The target is a DUF6565 domain-containing protein from unclassified Bacteroides.

Target sequence: MFAVLVLCACNDSKETYLIDFNSFVEDVKTESPNYTEEDWNAANTKYDKFITIIDEQFSEQLTPEEKMNLSKQKGIYQALKLKNKAKQAKDSIENEIKQRVTETEDMQEGIE

Starting minibinder sequence: SMIAAIIENAEQFAANLMEVEEEEYQEVVIEAYLEEVGEIPEDPEERRLLIRSVRRLIRRLLRRLRRARQ

Co-folded model of the target and the binder:
Amino acid sequence: MFAVLVLCACNDSKETYLIDFNSFVEDVKTESPNYTEEDWNAANTKYDKFITIIDEQFSEQLTPEEKMNLSKQKGIYQALKLKNKAKQAKDSIENEIKQRVTETEDMQEGIE
Amino acid sequence: SMIAAIIENAEQFAANLMEVEEEEYQEVVIEAYLEEVGEIPEDPEERRLLIRSVRRLIRRLLRRLRRARQ
């Protein structure tokens, strides 16, 4: 009886924690377009905590399907981080291009 | 550095993918990643080919990283 109760309690904790992680990733997906650097730092800290706890407490209990779903959510989070970095780089490149176009137009006007 | 961040992201995703042993499951993980990162082809055949290409690149990347550490 105690072994069954312990297994049931552990499985409920695992399922709840995985659901909480999935919800966290969805929240970041929805809200991250408006995140500041501080928001990203807080999110990354929370993400690392989820992964650390899952690895330390639940990894041996994960079925192949749970491993796939976990890796899927981790991949989505990693993609959101990459999208933010790409957006920052794109914005920087676009500003540089606009500055060069302005400088070229000034040179052409001066010649004419 | 931006370049260091992009490389770290790719390495983390590659390590993450290898936690999943089943090829069909790995493809689900790759598809979700590609859908989120950028535009993934709407055509099912082009989508499948891209996913397989990404999987091959990830395996090659991990092989090169392991050789560099040895």
């Amino acid at each position: 009886m105690f072994a069954v109760l312990v297994l049931c309690a552990c499985n409920d904790s695992k399922e709840t924690y995985l659901i909480d992680f999935n919800s966290f990733v969805e929240d970041v997906k929805t809200e991250s377009p408006n995140y500041t650097e501080e928001d990203w730092n807080a999110a990354n800290t929370k993400y690392d905590k989820f992964i650390t706890i899952i690895d330390e407490q639940f990894s041996e209990q994960l079925t192949p399907e749970e491993k796939m779903n976990l890796s899927k959510q981790k991949g989505i989070y990693q993609a959101l981080k990459l999208k933010n970095k790409a957006k920052q780089a794109k914005d920087s490149i676009e500003n540089e291009i606009k500055q060069r176009v302005t400088e070229t137009e000034d040179m052409q006007e001066g010649i004419e | 550095s931006m370049i260091a961040a992009i490389i770290e992201n790719a390495e983390q995703f590659a390590a993450n993918l290898m936690e999943v042993e089943e090829e069909e499951y790995q493809e689900v993980v790759i598809e979700a990643y590609l859908e989120e990162v950028g535009e993934i082809p709407e055509d099912p055949e082009e989508r499948r080919l891209l996913i397989r290409s990404v999987r091959r690149l990830i395996r090659r990347l991990l092989r090169r990283l392991r050789r560099a550490r040895q």

All structures and binding effects here are computed, not measured.

## Binder positions 25 and 28

Is predicted binding up, down or flat after swapping Tyr25 to Glu and Val28 to Ile?

Down, so the starting design stays. Tyr25 rests against target Pro64 and Met68, whereas Glu reaches only Met68. Ile28 meets Met68 just as Val does. Losing the ring's broad nonpolar surface may be the cost, though the swaps are not tested separately.

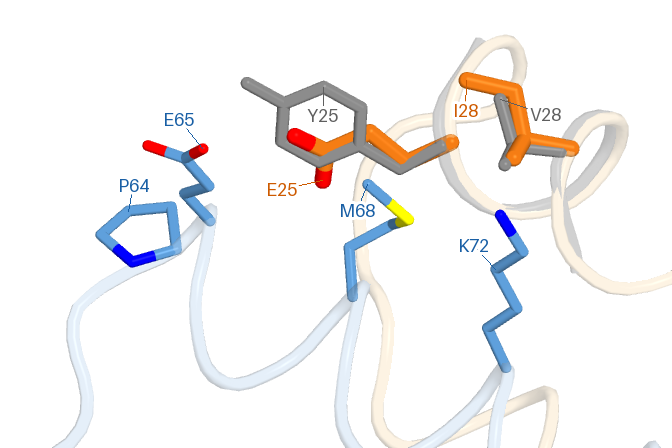
Tyr25 to Glu and Val28 to Ile near target Pro64 and Met68, with old side chains gray, new ones orange and target residues blue. Only one of the repeated predictions is pictured each time, with dashes for its possible hydrogen bonds; the text goes by what most predictions agree on, which may be fewer bonds.

## Binder positions 2 and 13

What do Met2 to Tyr and Phe13 to Leu mean for binding?

Predicted binding is about the same, and neither swap is kept. Met2 touches target Lys85, and Tyr adds Leu82 and Ala86, but Leu13 gives up Phe's contact with target Gly75. Elsewhere, binder Asn9 and Gln12 gain packing, while Asn16 loses a hydrogen bond to target Ser71. The gains and losses may cancel.

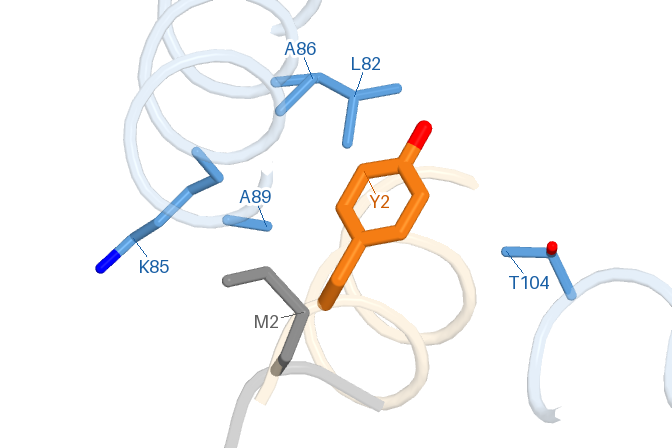
Met2 to Tyr near target Leu82, Lys85 and Ala86, with the old binder overlaid on the new pose.

## Binder positions 22 and 36

With Glu22 to Lys and Glu36 to Arg, does the design lose or gain affinity?

It loses a great deal of predicted affinity and has no reliable bound arrangement. Glu22, in a loop, only grazes target Pro64, but Glu36 on the second helix forms salt bridges with target Lys29 and Lys83. Arg there would probably turn attraction into repulsion.

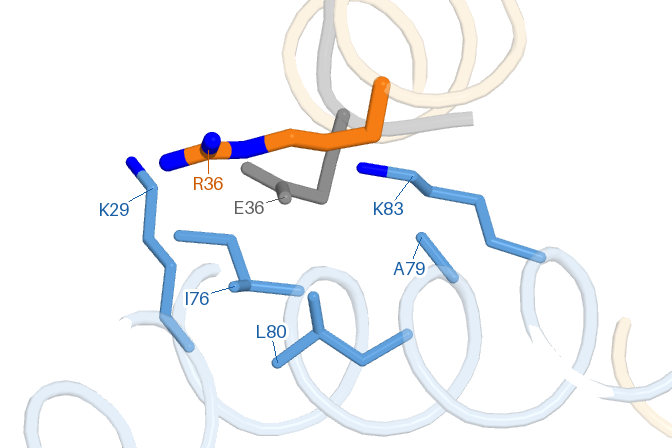
Glu36 to Arg, overlaid on the earlier pose, near target Lys29 and Lys83.

## Binder positions 6 and 29

What is the verdict on Ile6 to Val and Val29 to Arg?

Very unfavourable: modelled binding falls sharply. Val6 loses Ile's faint contact with target Leu82. Val29 sits against target Ser71 and Lys72; Arg hydrogen-bonds to Ser71 but brings its positive charge close to target Lys74. The binder shifts, and its Asn9 lets go of target Gln78, suggesting that Arg's bulk and charge fit poorly.

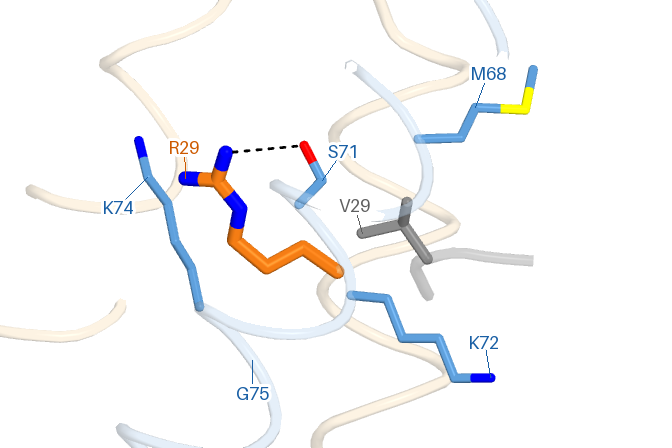
Val29 to Arg near target Ser71, Lys72 and Lys74.

## Binder positions 5 and 19

Does binding rise, fall or hold with Ala5 to Ser and Glu19 to Lys?

It is predicted to fall steeply, leaving the binder's placement uncertain. Ala5 only brushes target Lys85, and Glu19 target Lys67 and Ser71, so the contacts explain little. Reversing a negative charge near this lysine-rich surface may be the problem.

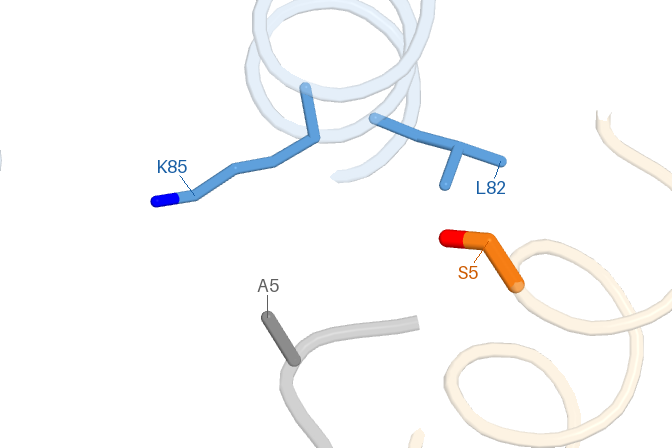
Ala5 to Ser, overlaid on the earlier pose, near target Leu82 and Lys85.

## Binder positions 19 and 25

How do Glu19 to Lys and Tyr25 to Phe affect binding?

Computed binding is greatly reduced, with no convincing complex. Phe retains the ring that meets target Pro64 and Met68 and removes only a hydroxyl. Suspicion falls on Lys19, shared with the previous design, but the hydroxyl could matter too.

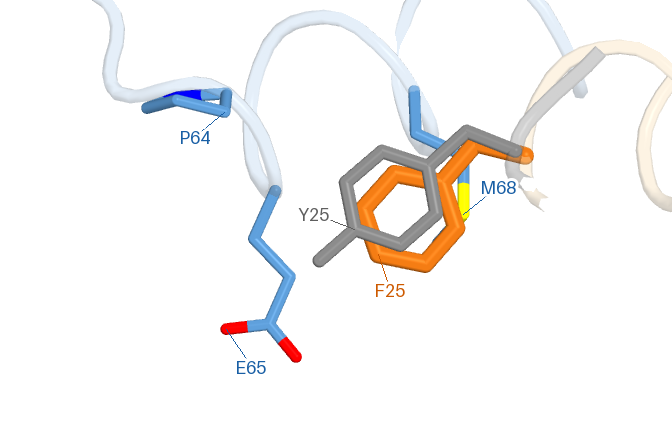
Tyr25 to Phe, overlaid on the earlier pose, near target Pro64 and Met68.

## Binder positions 13 and 36

Is affinity gained or lost with Phe13 to Tyr and Glu36 to Arg?

Much of the predicted affinity is lost, and the bound structure is uncertain. Tyr adds a polar group to the ring lying on target Gly75. Arg36 again replaces the acid paired with target Lys29 and Lys83, making repulsion a plausible cause.

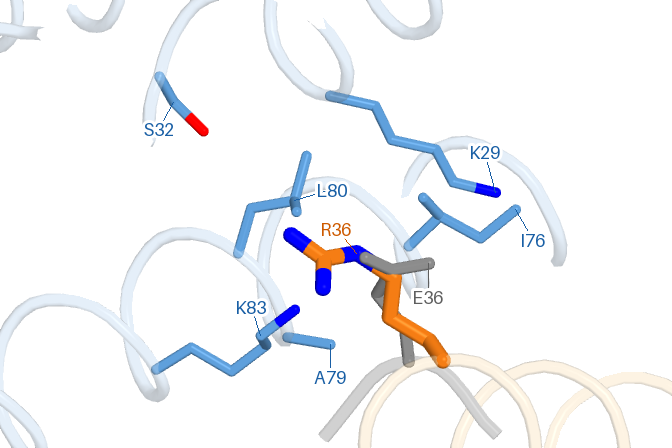
Glu36 to Arg, overlaid on the earlier pose, near target Lys29, Ile76 and Lys83.

## Binder positions 13 and 33

How should Phe13 to Leu with Tyr33 to Phe be judged?

Unfavourably: predicted binding drops far, and no dependable pose emerges. Both original rings touch target Gly75, and Tyr33 also meets target Gln78 and Ala79. Leu13 is tolerated alongside Tyr2, so the missing hydroxyl may matter, or Tyr2 may have masked a cost of Leu13.

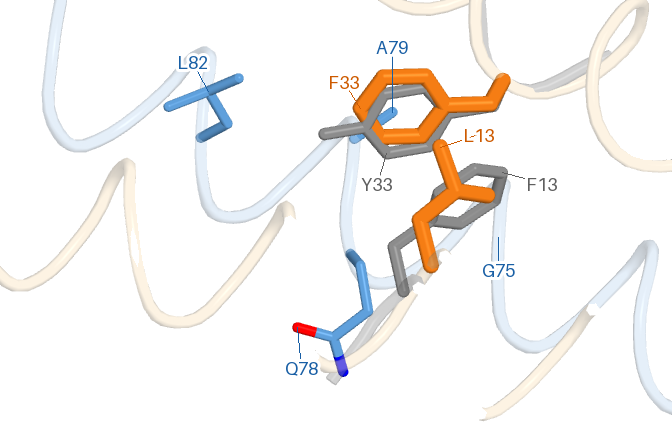
Tyr33 to Phe and Phe13 to Leu near target Gly75, Gln78 and Ala79.

## Binder positions 12 and 25

Up, down or flat: where does binding go with Gln12 to Glu and Tyr25 to Leu?

Far down in the prediction, with no trustworthy pose. Gln12 lies at the edge of target Gln78 and Lys81, where an acid should be acceptable. The likelier cause is Leu25, which may cover target Pro64 and Met68 less well than Tyr.

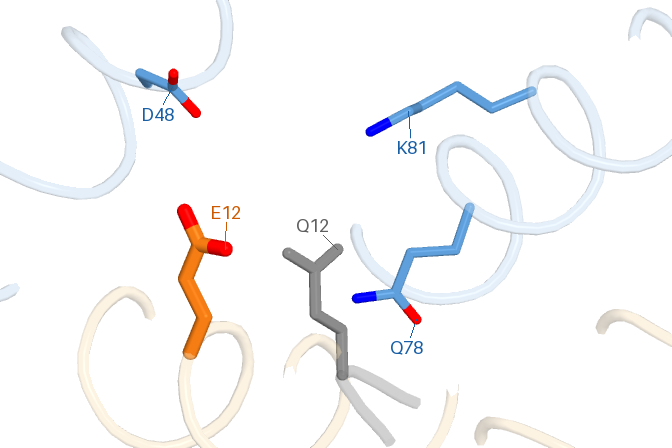
Gln12 to Glu, overlaid on the earlier pose, near target Gln78 and Lys81.

## Binder positions 25 and 37

What follows from Tyr25 to Met and Val37 to Met?

Modelled binding is much weaker, and the binder cannot be placed reliably. Flexible chains replace both the ring on target Pro64 and Met68 and the compact Val on target Ala79. Hydrophobicity without the matching shape may not suffice.

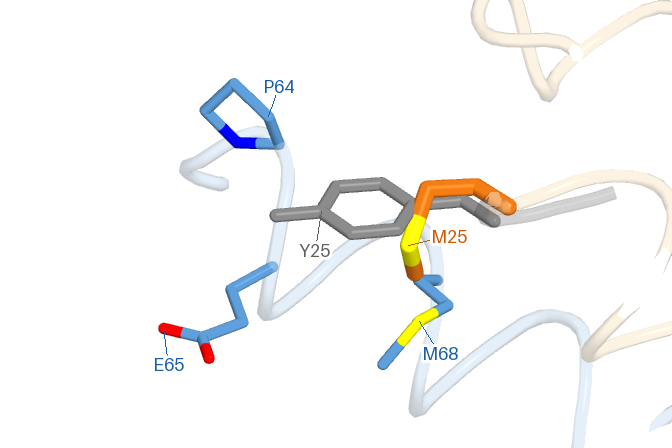
Tyr25 to Met, overlaid on the earlier pose, near target Pro64 and Met68.

## Binder positions 13 and 28

Do Phe13 to His and Val28 to Ile add affinity or take it away?

They take away much of the predicted affinity, leaving no clear pose. His puts a smaller, more polar ring by target Gly75, while Ile adds bulk beside target Met68. Either could disturb the fit.

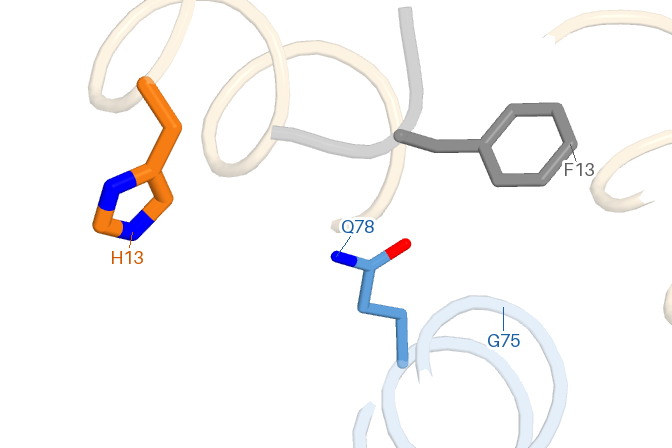
Phe13 to His, overlaid on the earlier pose, near target Gly75 and Gln78.

## Binder positions 25 and 36

What verdict do Tyr25 to Ser and Glu36 to Tyr earn?

A very unfavourable one: computed binding plunges, and the complex is doubtful. Ser is probably too short to span target Pro64 and Met68, and neutral Tyr cannot form salt bridges with target Lys29 and Lys83.

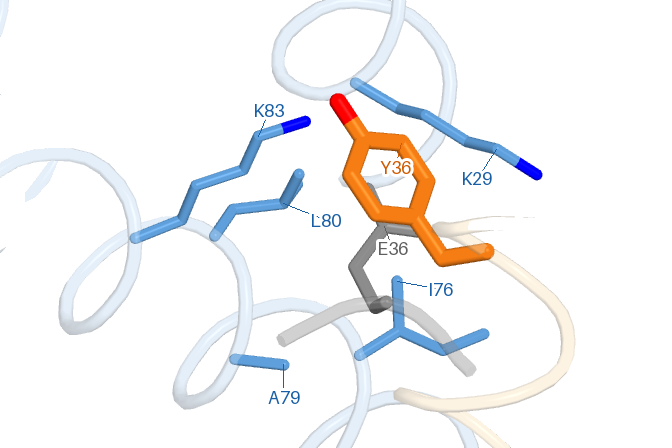
Glu36 to Tyr near target Lys29, Ala79 and Lys83.

## Binder positions 16 and 33

Is binding higher, lower or level after Asn16 to Ser and Tyr33 to Trp?

It is predicted to be far lower, without a credible pose, so the start remains the best design so far. Asn16 hydrogen-bonds to the side chain and backbone of target Ser71, which the shorter Ser may struggle to reach. Trp may crowd target Gly75 and Ala79.

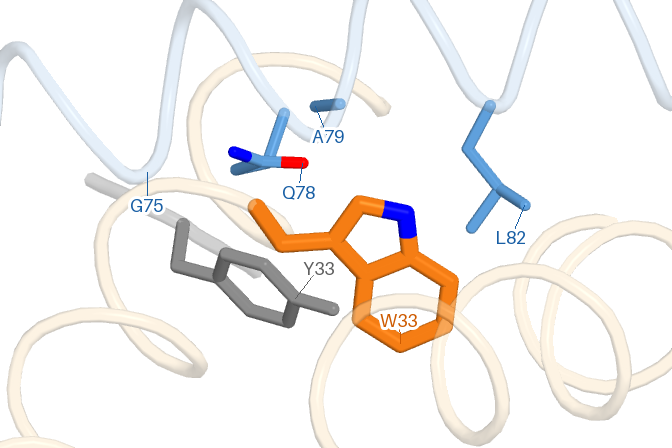
Tyr33 to Trp near target Gly75, Gln78 and Ala79.

## Binder positions 5 and 12

What is the consequence of Ala5 to Asp and Gln12 to Glu?

Predicted binding is enhanced, and this becomes the best design so far. Both first-helix positions go from marginal to steady contact: Asp5 lies against target Lys85, while Glu12 meets target Gln78 and forms a salt bridge with Lys81. Binder Asn9 also gains target Leu82. Acids facing lysines plausibly explain the gain, though neither swap can be credited alone.

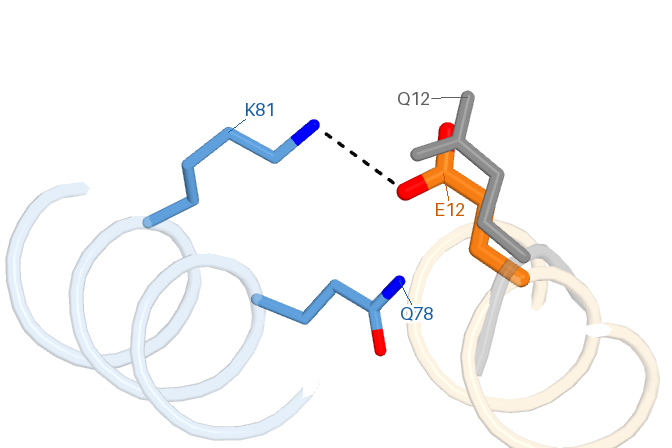
Gln12 to Glu near target Gln78 and Lys81.

## Binder positions 20 and 29

Against the best design so far, do Val20 to Ile and Val29 to Pro gain or lose affinity?

They lose heavily in the prediction, with no settled pose. Val20, in a loop, only skims target Lys67, Met68 and Ser71. Pro lacks a backbone amide hydrogen and may distort the helix where Val29 meets target Ser71 and Lys72.

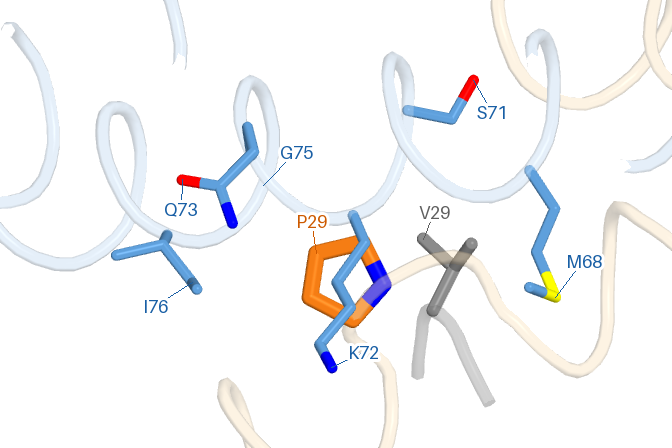
Val29 to Pro, overlaid on the earlier pose, near target Ser71 and Lys72.

## Binder positions 5 and 19 again

How does the design fare with Asp5 to Glu and Glu19 to Arg?

Very poorly: expected binding drops, and the pose is unreliable. Glu5 keeps the negative charge beside target Lys85. In the best design so far, Glu19 forms a salt bridge with target Lys74, which Arg cannot do. As with Lys19, charge reversal is the likely cause.

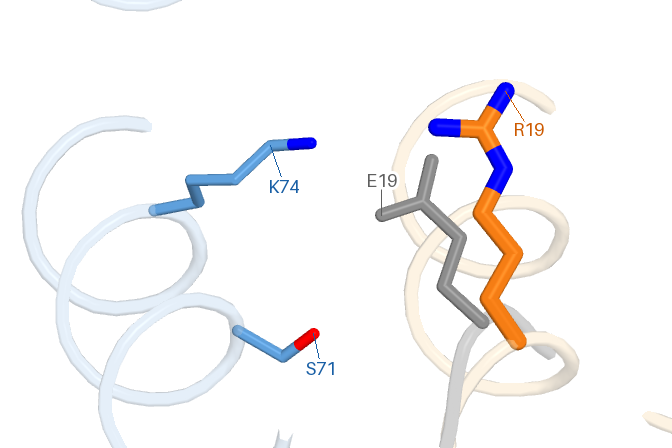
Glu19 to Arg, overlaid on the earlier pose, near target Ser71 and Lys74.

## Binder positions 5 and 29

Does binding go up, go down or stay flat with Asp5 to Ala and Val29 to Leu?

Modelled binding goes far down, and no arrangement is well supported. Ala removes the acid beside target Lys85, and the longer Leu may not fit Val's space against target Ser71 and Lys72. Their effects cannot be separated.

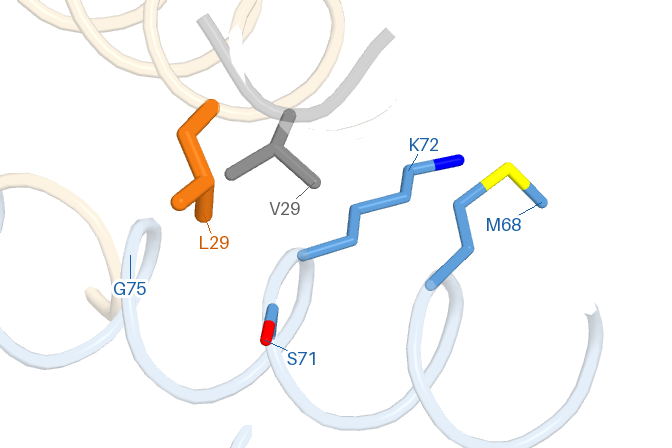
Val29 to Leu, overlaid on the earlier pose, near target Ser71 and Lys72.

## Binder positions 16 and 41

What happens to binding with Asn16 to Asp and Pro41 to Val?

Predicted binding is greatly enhanced, and both swaps join Asp5 and Glu12 in the best design so far. Asp16 gives up Asn's backbone-mediated hydrogen bonds with target Ser71, but still bonds to that side chain and adds a salt bridge with target Lys74. Binder Glu39 pairs with target Lys83, and binder Met2 and Ile6 settle against target Leu82, although the second helix loses some packing. The new charge pairs probably help. Neither Pro41 nor Val41 holds a target contact, but that swap could act through the binder's shape.

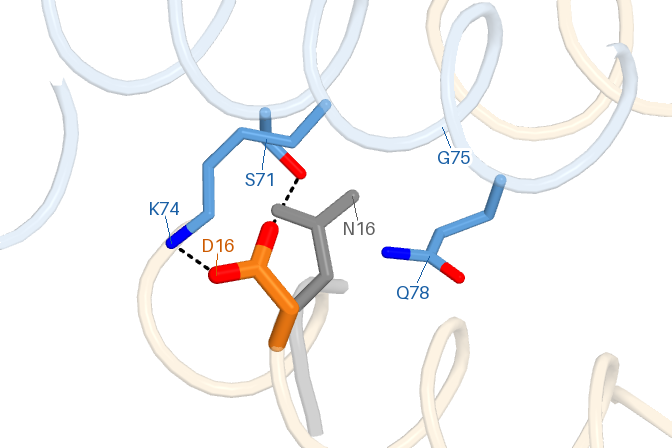
Asn16 to Asp near target Ser71 and Lys74.

## Binder positions 25 and 40

Does the design gain or lose affinity with Tyr25 to Glu and Ile40 to Val?

It loses much of its predicted affinity and has no assured pose, so neither swap is kept. Glu again removes the ring from target Pro64 and Met68, while Val shortens a side chain touching target Leu82, Lys83 and Ala86. Packing probably suffers at both ends of the second helix.

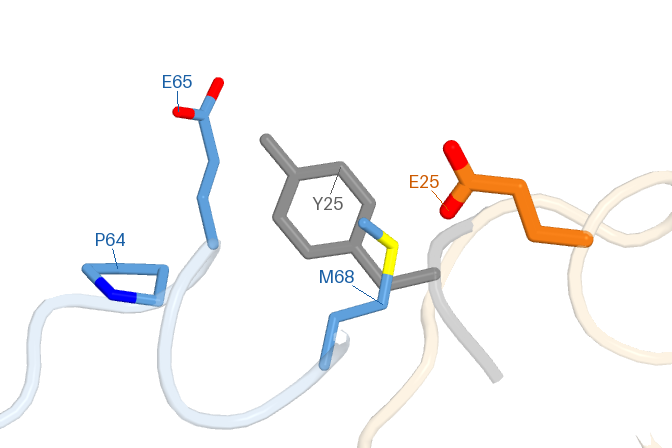
Tyr25 to Glu, overlaid on the earlier pose, near target Pro64, Glu65 and Met68.

## What this target wants

The best design overall carries Ala5 to Asp, Gln12 to Glu, Asn16 to Asp and Pro41 to Val. Its interface is confidently modelled, and it is predicted to bind far better than the start.

Final sequence: SMIADIIENAEEFAADLMEVEEEEYQEVVIEAYLEEVGEIVEDPEERRLLIRSVRRLIRRLLRRLRRARQ

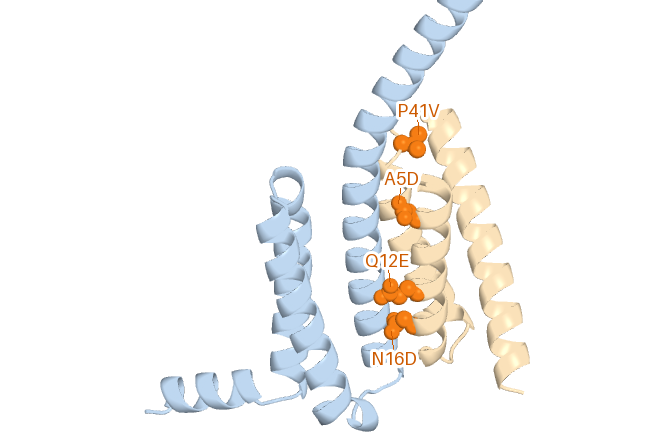
The final complex, with the target pale blue, the binder pale orange and the changed side chains as orange spheres.

The predictions favor acids facing the target's lysines: binder Asp16 with target Lys74, Glu36 with target Lys29 and Lys83, and Glu39 with target Lys83. Acids at binder positions 5, 12 and 19 also appear useful, although in the final complex only Glu12 makes a steady contact, hydrogen-bonding to target Gln78. Binder Asn9 bonds to that residue's backbone.

They also favor closely fitted packing: Tyr25 on target Pro64 and Met68, the rings of Phe13 and Tyr33 over target Gly75, compact side chains at binder positions 28, 29, 32 and 37, and nonpolar Met2, Ile6 and Ile40 around target Leu82.

They disfavor positive charge at binder positions 19, 29 and 36, proline or extra bulk at 29, and every replacement tried for Tyr25 or Tyr33. Because the swaps all come in pairs, each single-position preference remains an inference.